# Side-chain swaps in a minibinder against a Halobacteriales peroxiredoxin

The surface covered by the binder on the thioredoxin-dependent peroxiredoxin from Halobacteriales spans strands, a helix and several loops, and mixes aromatic side chains with polar and charged ones. The binder has 76 residues and three helices. All structures and binding effects described here are predicted by computation, not measured in a laboratory.

Target sequence: MVGTGDIAPDFTLRGTDGQMLTQYTLSEYTDEGFVILSFYMNDFSPVCSDQMCDLDDIELFQFEEDVTMFGISPDYVYSHREYSRQKGITFPLLSDTQFEVSKEYGVYDPELESGVRRALFLLDSERRVQFRWVAEDNWEAWDHGTTEALKEALDGLRA

Starting binder sequence: GAEDAALLAALSQHPVGELLTPEEVLADEQQQLANLQDEYENKAKPSGNRDFRESYESKIKNVRALVERVQAIIDQ

In silico complex, binder last:
Amino acid sequence: MVGTGDIAPDFTLRGTDGQMLTQYTLSEYTDEGFVILSFYMNDFSPVCSDQMCDLDDIELFQFEEDVTMFGISPDYVYSHREYSRQKGITFPLLSDTQFEVSKEYGVYDPELESGVRRALFLLDSERRVQFRWVAEDNWEAWDHGTTEALKEALDGLRA
Amino acid sequence: GAEDAALLAALSQHPVGELLTPEEVLADEQQQLANLQDEYENKAKPSGNRDFRESYESKIKNVRALVERVQAIIDQ
């Protein structure tokens, strides 16, 4: 699994911001600042929706040019588009339909129902992992304290 | 109309800039619906997990609606 202090693997995935379907390459965004990756199980999951909506609230509150957030799941981009529109998620959702990125990050587990363990990664401009959270129980309720820990890690890096 | 054209443009984009025809979009969406239905029956329903089952039901509902709308655009 990719750990704190490691250089995170680069990738290119299809995704959507709720309006357009396009391609996203991680290194293009880390070249401009911090990137937060939110791995989740699947679109429309109530437990994942709590995670994604809570993270979306902090992104809106912390909207700055040097931070980009992506959600990543194995869902197809058309599902992502409807999920984003219905839940009001403003950051792009990326489609890892073959689990290639999930495997590279070490959050793929074929014994899980979704194949993906919920996780957060905060990456700096060198794609170095500065903060990581990984769900112990994939169905555990979202804890806002995790969002606060992420925000504190980011604020510490900017100081 | 203009809304239908915008929908097809959004659905037909590719990572490498190629545009899909309306018929190619429909075929792609139909394949996704079939995959979701198979996963629902063989993974989500047997899992016994309500969250997992309901999320698949929502995904299937939304993809089916897109299939129907793209088909209607083609039939115009």

Every swap is made in the binder, and each variant is built on the running best and compared with it.

## Helices 1 and 3

The first variant combines K59N and L66N in helix 3. The starting design has no reliable placement on the target, so neither old residue has assignable contacts. The variant ranks lower and is set aside. Its placement is also uncertain, and the costs of losing a charge and a nonpolar side chain cannot be separated.

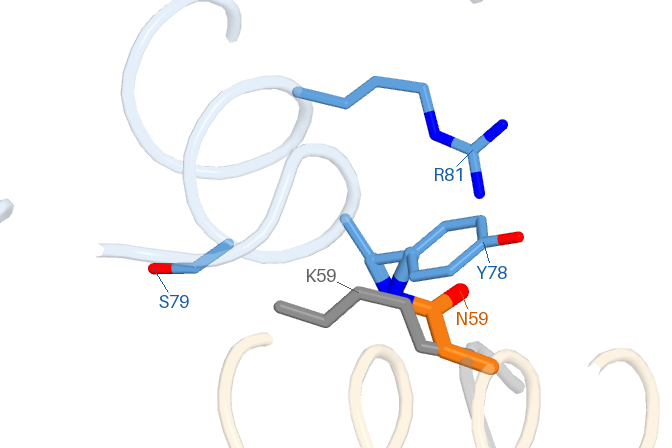
K59N near target Y78, S79 and R81, with the old binder laid onto the new pose, the old side chain gray, the new one orange and target residues blue. These views use one predicted model apiece and draw its polar contacts as dashes; some don't hold up in repeat predictions, and the text doesn't count them.

A10L in helix 1 and F52I in helix 3 enlarge one side chain and remove the ring from another, again with no known starting contacts. The pair is predicted to be harmful. No dependable binding geometry emerges to explain why, and the start remains the running best.

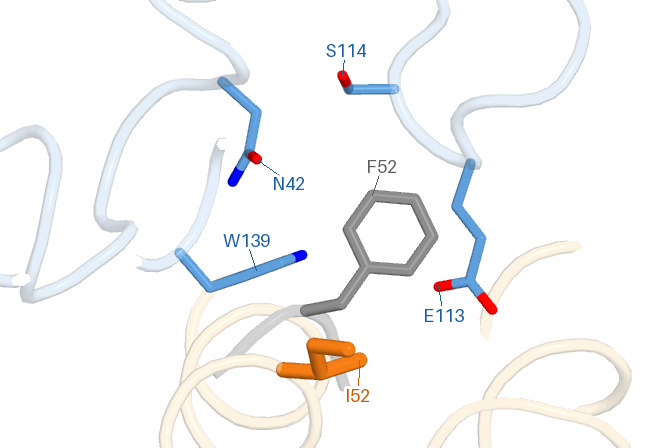
F52I with target N42, E113, S114 and W139.

## Helix 2 and target Y78

E29A replaces a helix 2 glutamate, whose partners are likewise undefined, with alanine. Predicted affinity rises sharply, and this variant becomes the running best. The binder now takes a well-defined position, with A29 against target Y78. A methyl group probably lets the helix approach the ring where a long, charged side chain would be crowded or lose its hydration.

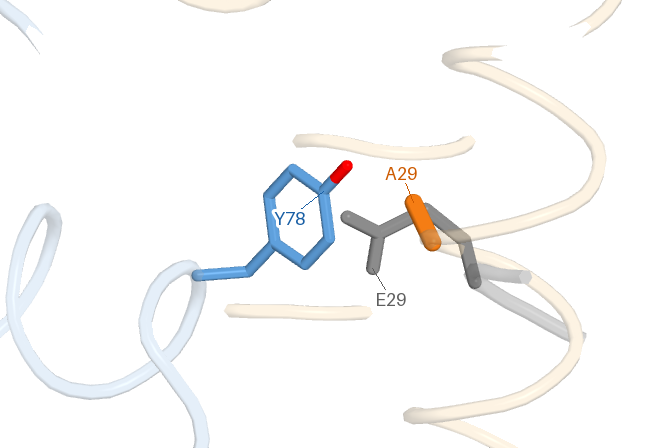
E29A with target Y78.

V25I adds a carbon to a helix 2 residue that only grazes target Y78. The ranking is essentially unchanged, so valine stays. Isoleucine makes the same marginal contact, suggesting that the extra bulk finds little to fill, while binder Q13 loses its packing with target M20.

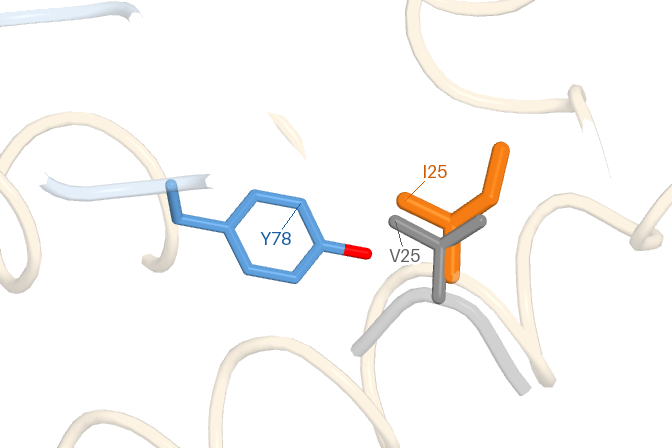
V25I with target Y78.

## Helix 3 and the loops around target W139

Binder F52 nestles against target N42, E113, S114 and W139, and F52H gives it a smaller, more polar ring. The variant ranks far lower. The binder can no longer be placed with confidence, which suggests that this patch needs the broad nonpolar face of phenylalanine.

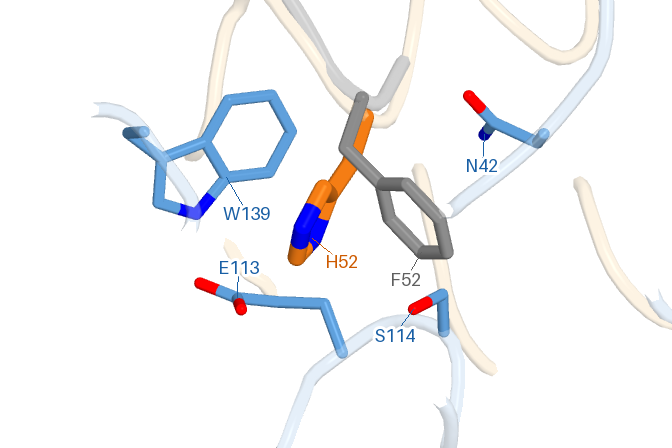
F52H, laid onto the earlier design's pose, with target N42, E113, S114 and W139.

F52L offers the same patch a nonpolar side chain without a ring. Predicted affinity falls, and F52 is retained. Leucine only brushes target N42 and E113 and misses S114 and W139, so it probably fills the space too poorly. Elsewhere, binder A10, D28 and S55 lose their respective interactions with target M20, R14 and N42.

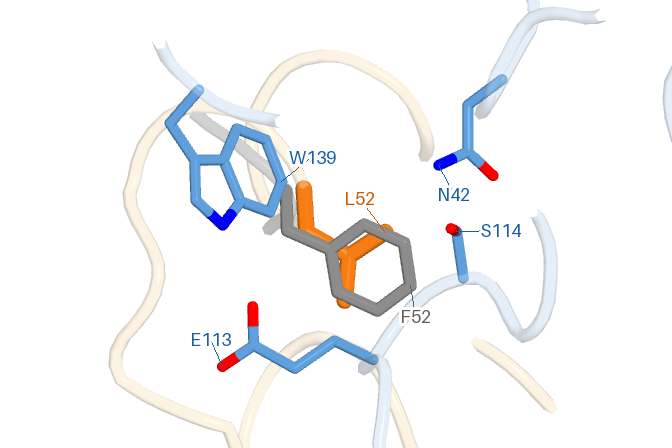
F52L with target N42, E113, S114 and W139.

## The central surface around target F44, Y76 and Y78

Q32E in helix 2 comes together with N62V in helix 3. Binder Q32 lies against target Y76 and Y78, while binder N62 rests on target F44 and E82 and hydrogen-bonds to Q86. The variant ranks higher, and both swaps are carried forward.

E32 keeps the tyrosine contacts and adds hydrogen bonds to the target backbone at Y78 and S79. V62 keeps its packing but gives up the bond to target Q86, and binder S55 gains a bond to the backbone of target S45. A carboxylate suits the exposed backbone NH groups at the start of a helix, and valine suits an aromatic neighbour, so either swap or both may be responsible.

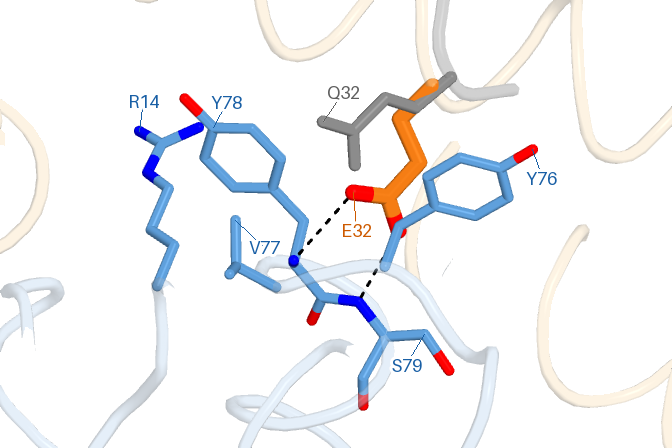
Q32E with target R14, Y76, V77, Y78 and S79.

V25I is tested on this new background, where valine still only skims target Y78. Predicted affinity holds level, and the swap is not kept. Isoleucine remains peripheral. Binder Q13 and P15 gain contacts with target R14, and binder D28 bonds to target Y76, but binder N35, L36 and E39 lose interactions with that tyrosine. These shifts may offset one another.

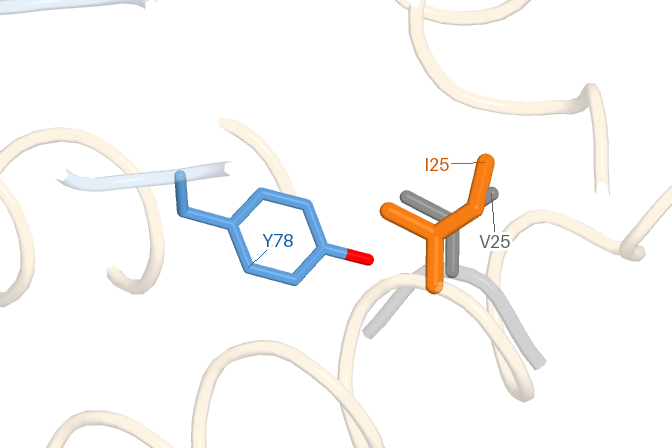
V25I with target Y78.

Binder K59 in helix 3 forms a salt bridge with target D75, hydrogen-bonds to N42 and lies along D43, F44 and S79. K59L makes it shorter and uncharged. The swap is predicted to be harmful and is dropped. Of these partners, leucine keeps only F44, probably because it lacks lysine's reach and amino group. Binder S55 and V63 also lose contacts with target S45 and Y78, and new contacts with target R14 and P46 do not appear to compensate.

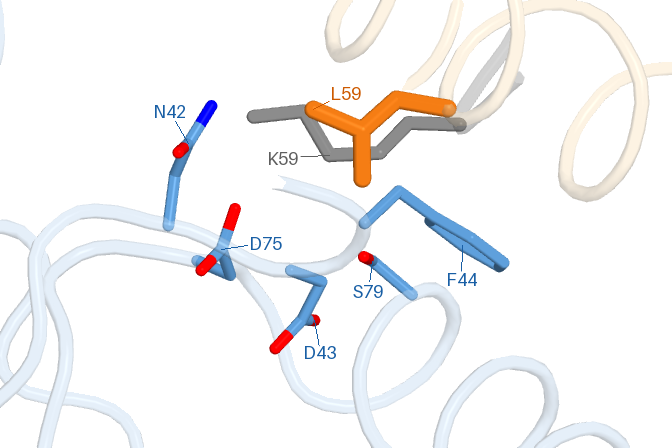
K59L with target N42, D43, F44, D75 and S79.

## The binder loop and the target strands

Q13H alters a residue in the loop after helix 1 that leans on target L21. The swap is predicted to be harmless but brings no clear gain, so glutamine stays. Histidine touches target L21 and T22, and its backbone bonds to target R14. That bond also forms in some variants with glutamine, so it does not require the ring.

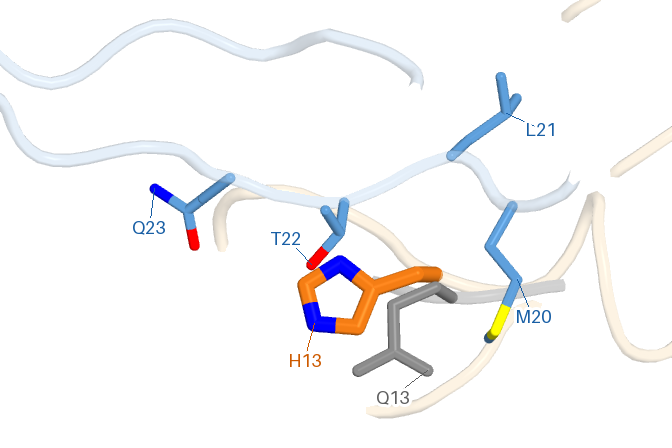
Q13H with target M20, L21, T22 and Q23.

## Helix 3 and the loops around target N42

Binder S55 hydrogen-bonds to target N42 and the backbone of S45. S55L replaces its hydroxyl with a branched hydrocarbon. Predicted affinity falls steeply, and the binder has no reliable placement. Leucine's side chain cannot make these bonds and is probably too large to sit so close to the target loop.

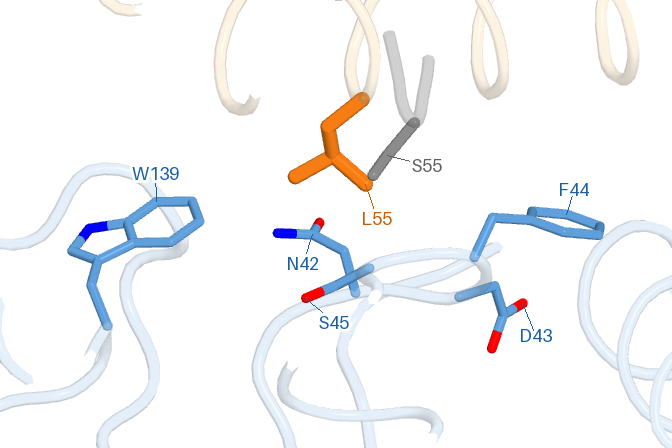
S55L with target N42, D43, F44, S45 and W139.

F52R puts a flexible, positive side chain where phenylalanine meets target N42, E113, S114 and W139. This variant ranks far below the running best. Arginine engages only E113, through packing, a salt bridge and a bond to its backbone, which apparently cannot replace the buried ring. Binder D28 and D51 gain contacts, but the salt bridge from D28 to target R14 is lost, as is the packing of binder L11 and P15 against target R81 and Q23.

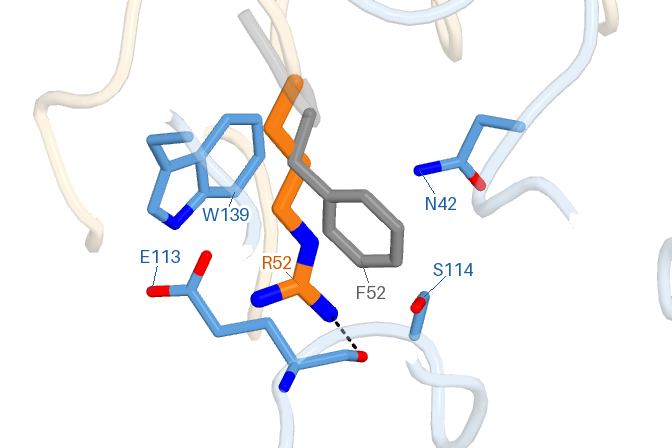
F52R with target N42, E113, S114 and W139.

S55H and V63H place histidines at the serine that bonds to target N42 and S45 and at a helix 3 valine that sits against target Y78 and S79. Together they are predicted to be very harmful, leaving the running best unchanged. The binding geometry becomes uncertain. Crowding at position 55 would agree with S55L, although V63H may also contribute.

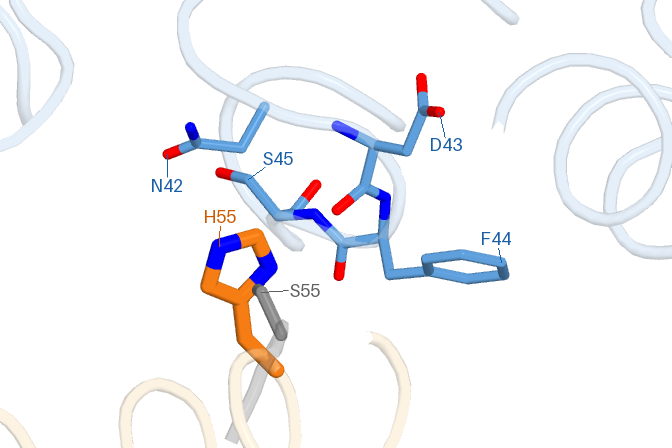
S55H with target N42, D43, F44 and S45.

## Helix 1 and its loop beside target R14 and M20

H14G removes the side chain of a binder loop residue with no consistent target contact. The swap is predicted to be helpful and joins the running best. Glycine itself hardly reaches target R14, but neighbouring binder Q13 now hydrogen-bonds to target T22, to the backbone of Q23 and, through its own backbone, to R14. Binder P15 loses its packing against target Q23. The benefit is probably indirect, with glycine permitting a loop shape that better fits the strands.

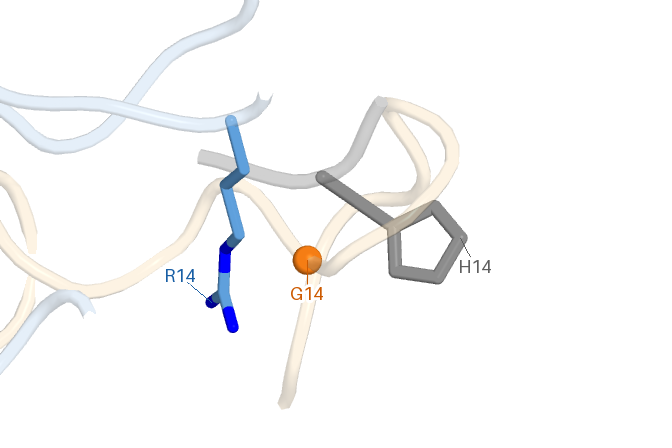
H14G with target R14.

Binder A10 touches target M20 and shares a backbone-to-backbone hydrogen bond with target L21. A10S adds a hydroxyl to it. The variant ranks about the same, and alanine is retained. Serine preserves both interactions, as is plausible for a small side chain whose hydrogen bond comes from the main chain.

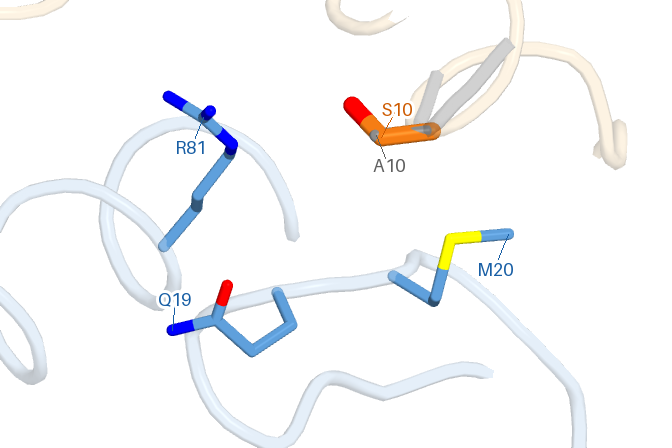
A10S with target Q19, M20 and R81.

## Helix 3 and target D75

K59Y substitutes tyrosine for the lysine that pairs with target D75 and contacts N42, D43, F44 and S79. A large fall in predicted affinity follows. Tyrosine hydrogen-bonds to target N42, D75 and the backbone of D43, and lies against D43, F44 and D75, but the salt bridge and the S79 contact are gone. Taken with K59L, this suggests that the positive charge matters, and a rigid ring may carry a further steric cost.

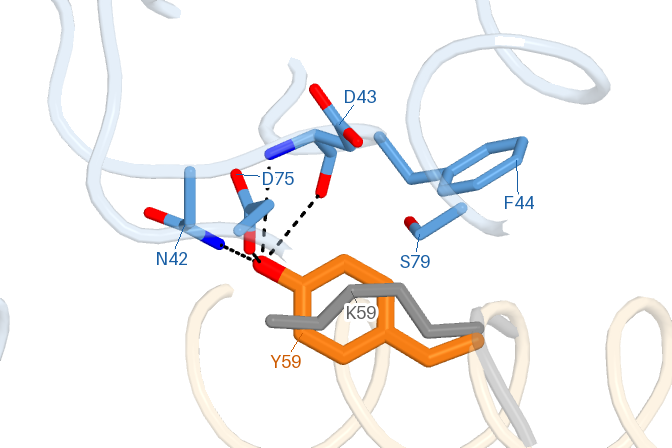
K59Y with target N42, D43, F44, D75 and S79.

## The whole interface

The best design overall carries H14G, E29A, Q32E and N62V. It ranks far higher than the start and has a confidently predicted interface.

Final binder sequence: GAEDAALLAALSQGPVGELLTPEEVLADAQQELANLQDEYENKAKPSGNRDFRESYESKIKVVRALVERVQAIIDQ

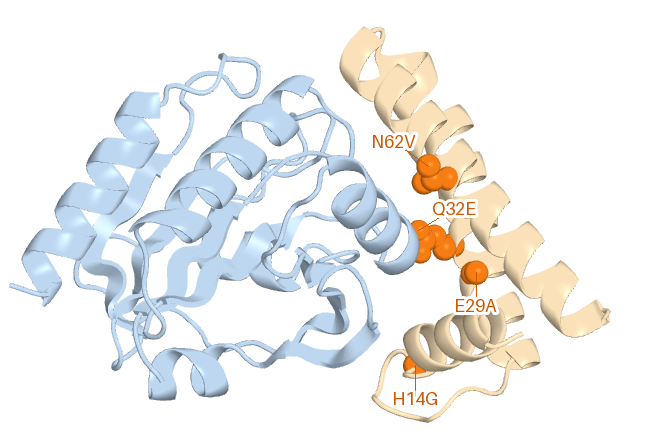
The final complex, with the target pale blue, the binder pale orange and side chains that differ from the start as orange spheres.

On helix 3, the predictions favor a nonpolar aromatic ring at binder position 52 against target W139, a small hydrogen-bonding serine at 55 beside target N42 and S45, and a long, positive lysine at 59 reaching target D75. They disfavor polar or non-aromatic replacements at 52, bulk at 55 and neutral residues at 59. New polar contacts at 52 or 59 do not make up for what is lost.

Around target Y78, the predictions favor a small, uncharged residue over glutamate at binder position 29. They also favor the combination of glutamate at 32, bonding to the target backbone, and valine at 62, against target F44, although these are tested only together. Beside the target strands, they favor glycine at binder position 14, apparently for the loop shape it allows. Binder positions 10, 13 and 25 tolerate the modest swaps tried, with little change in predicted affinity.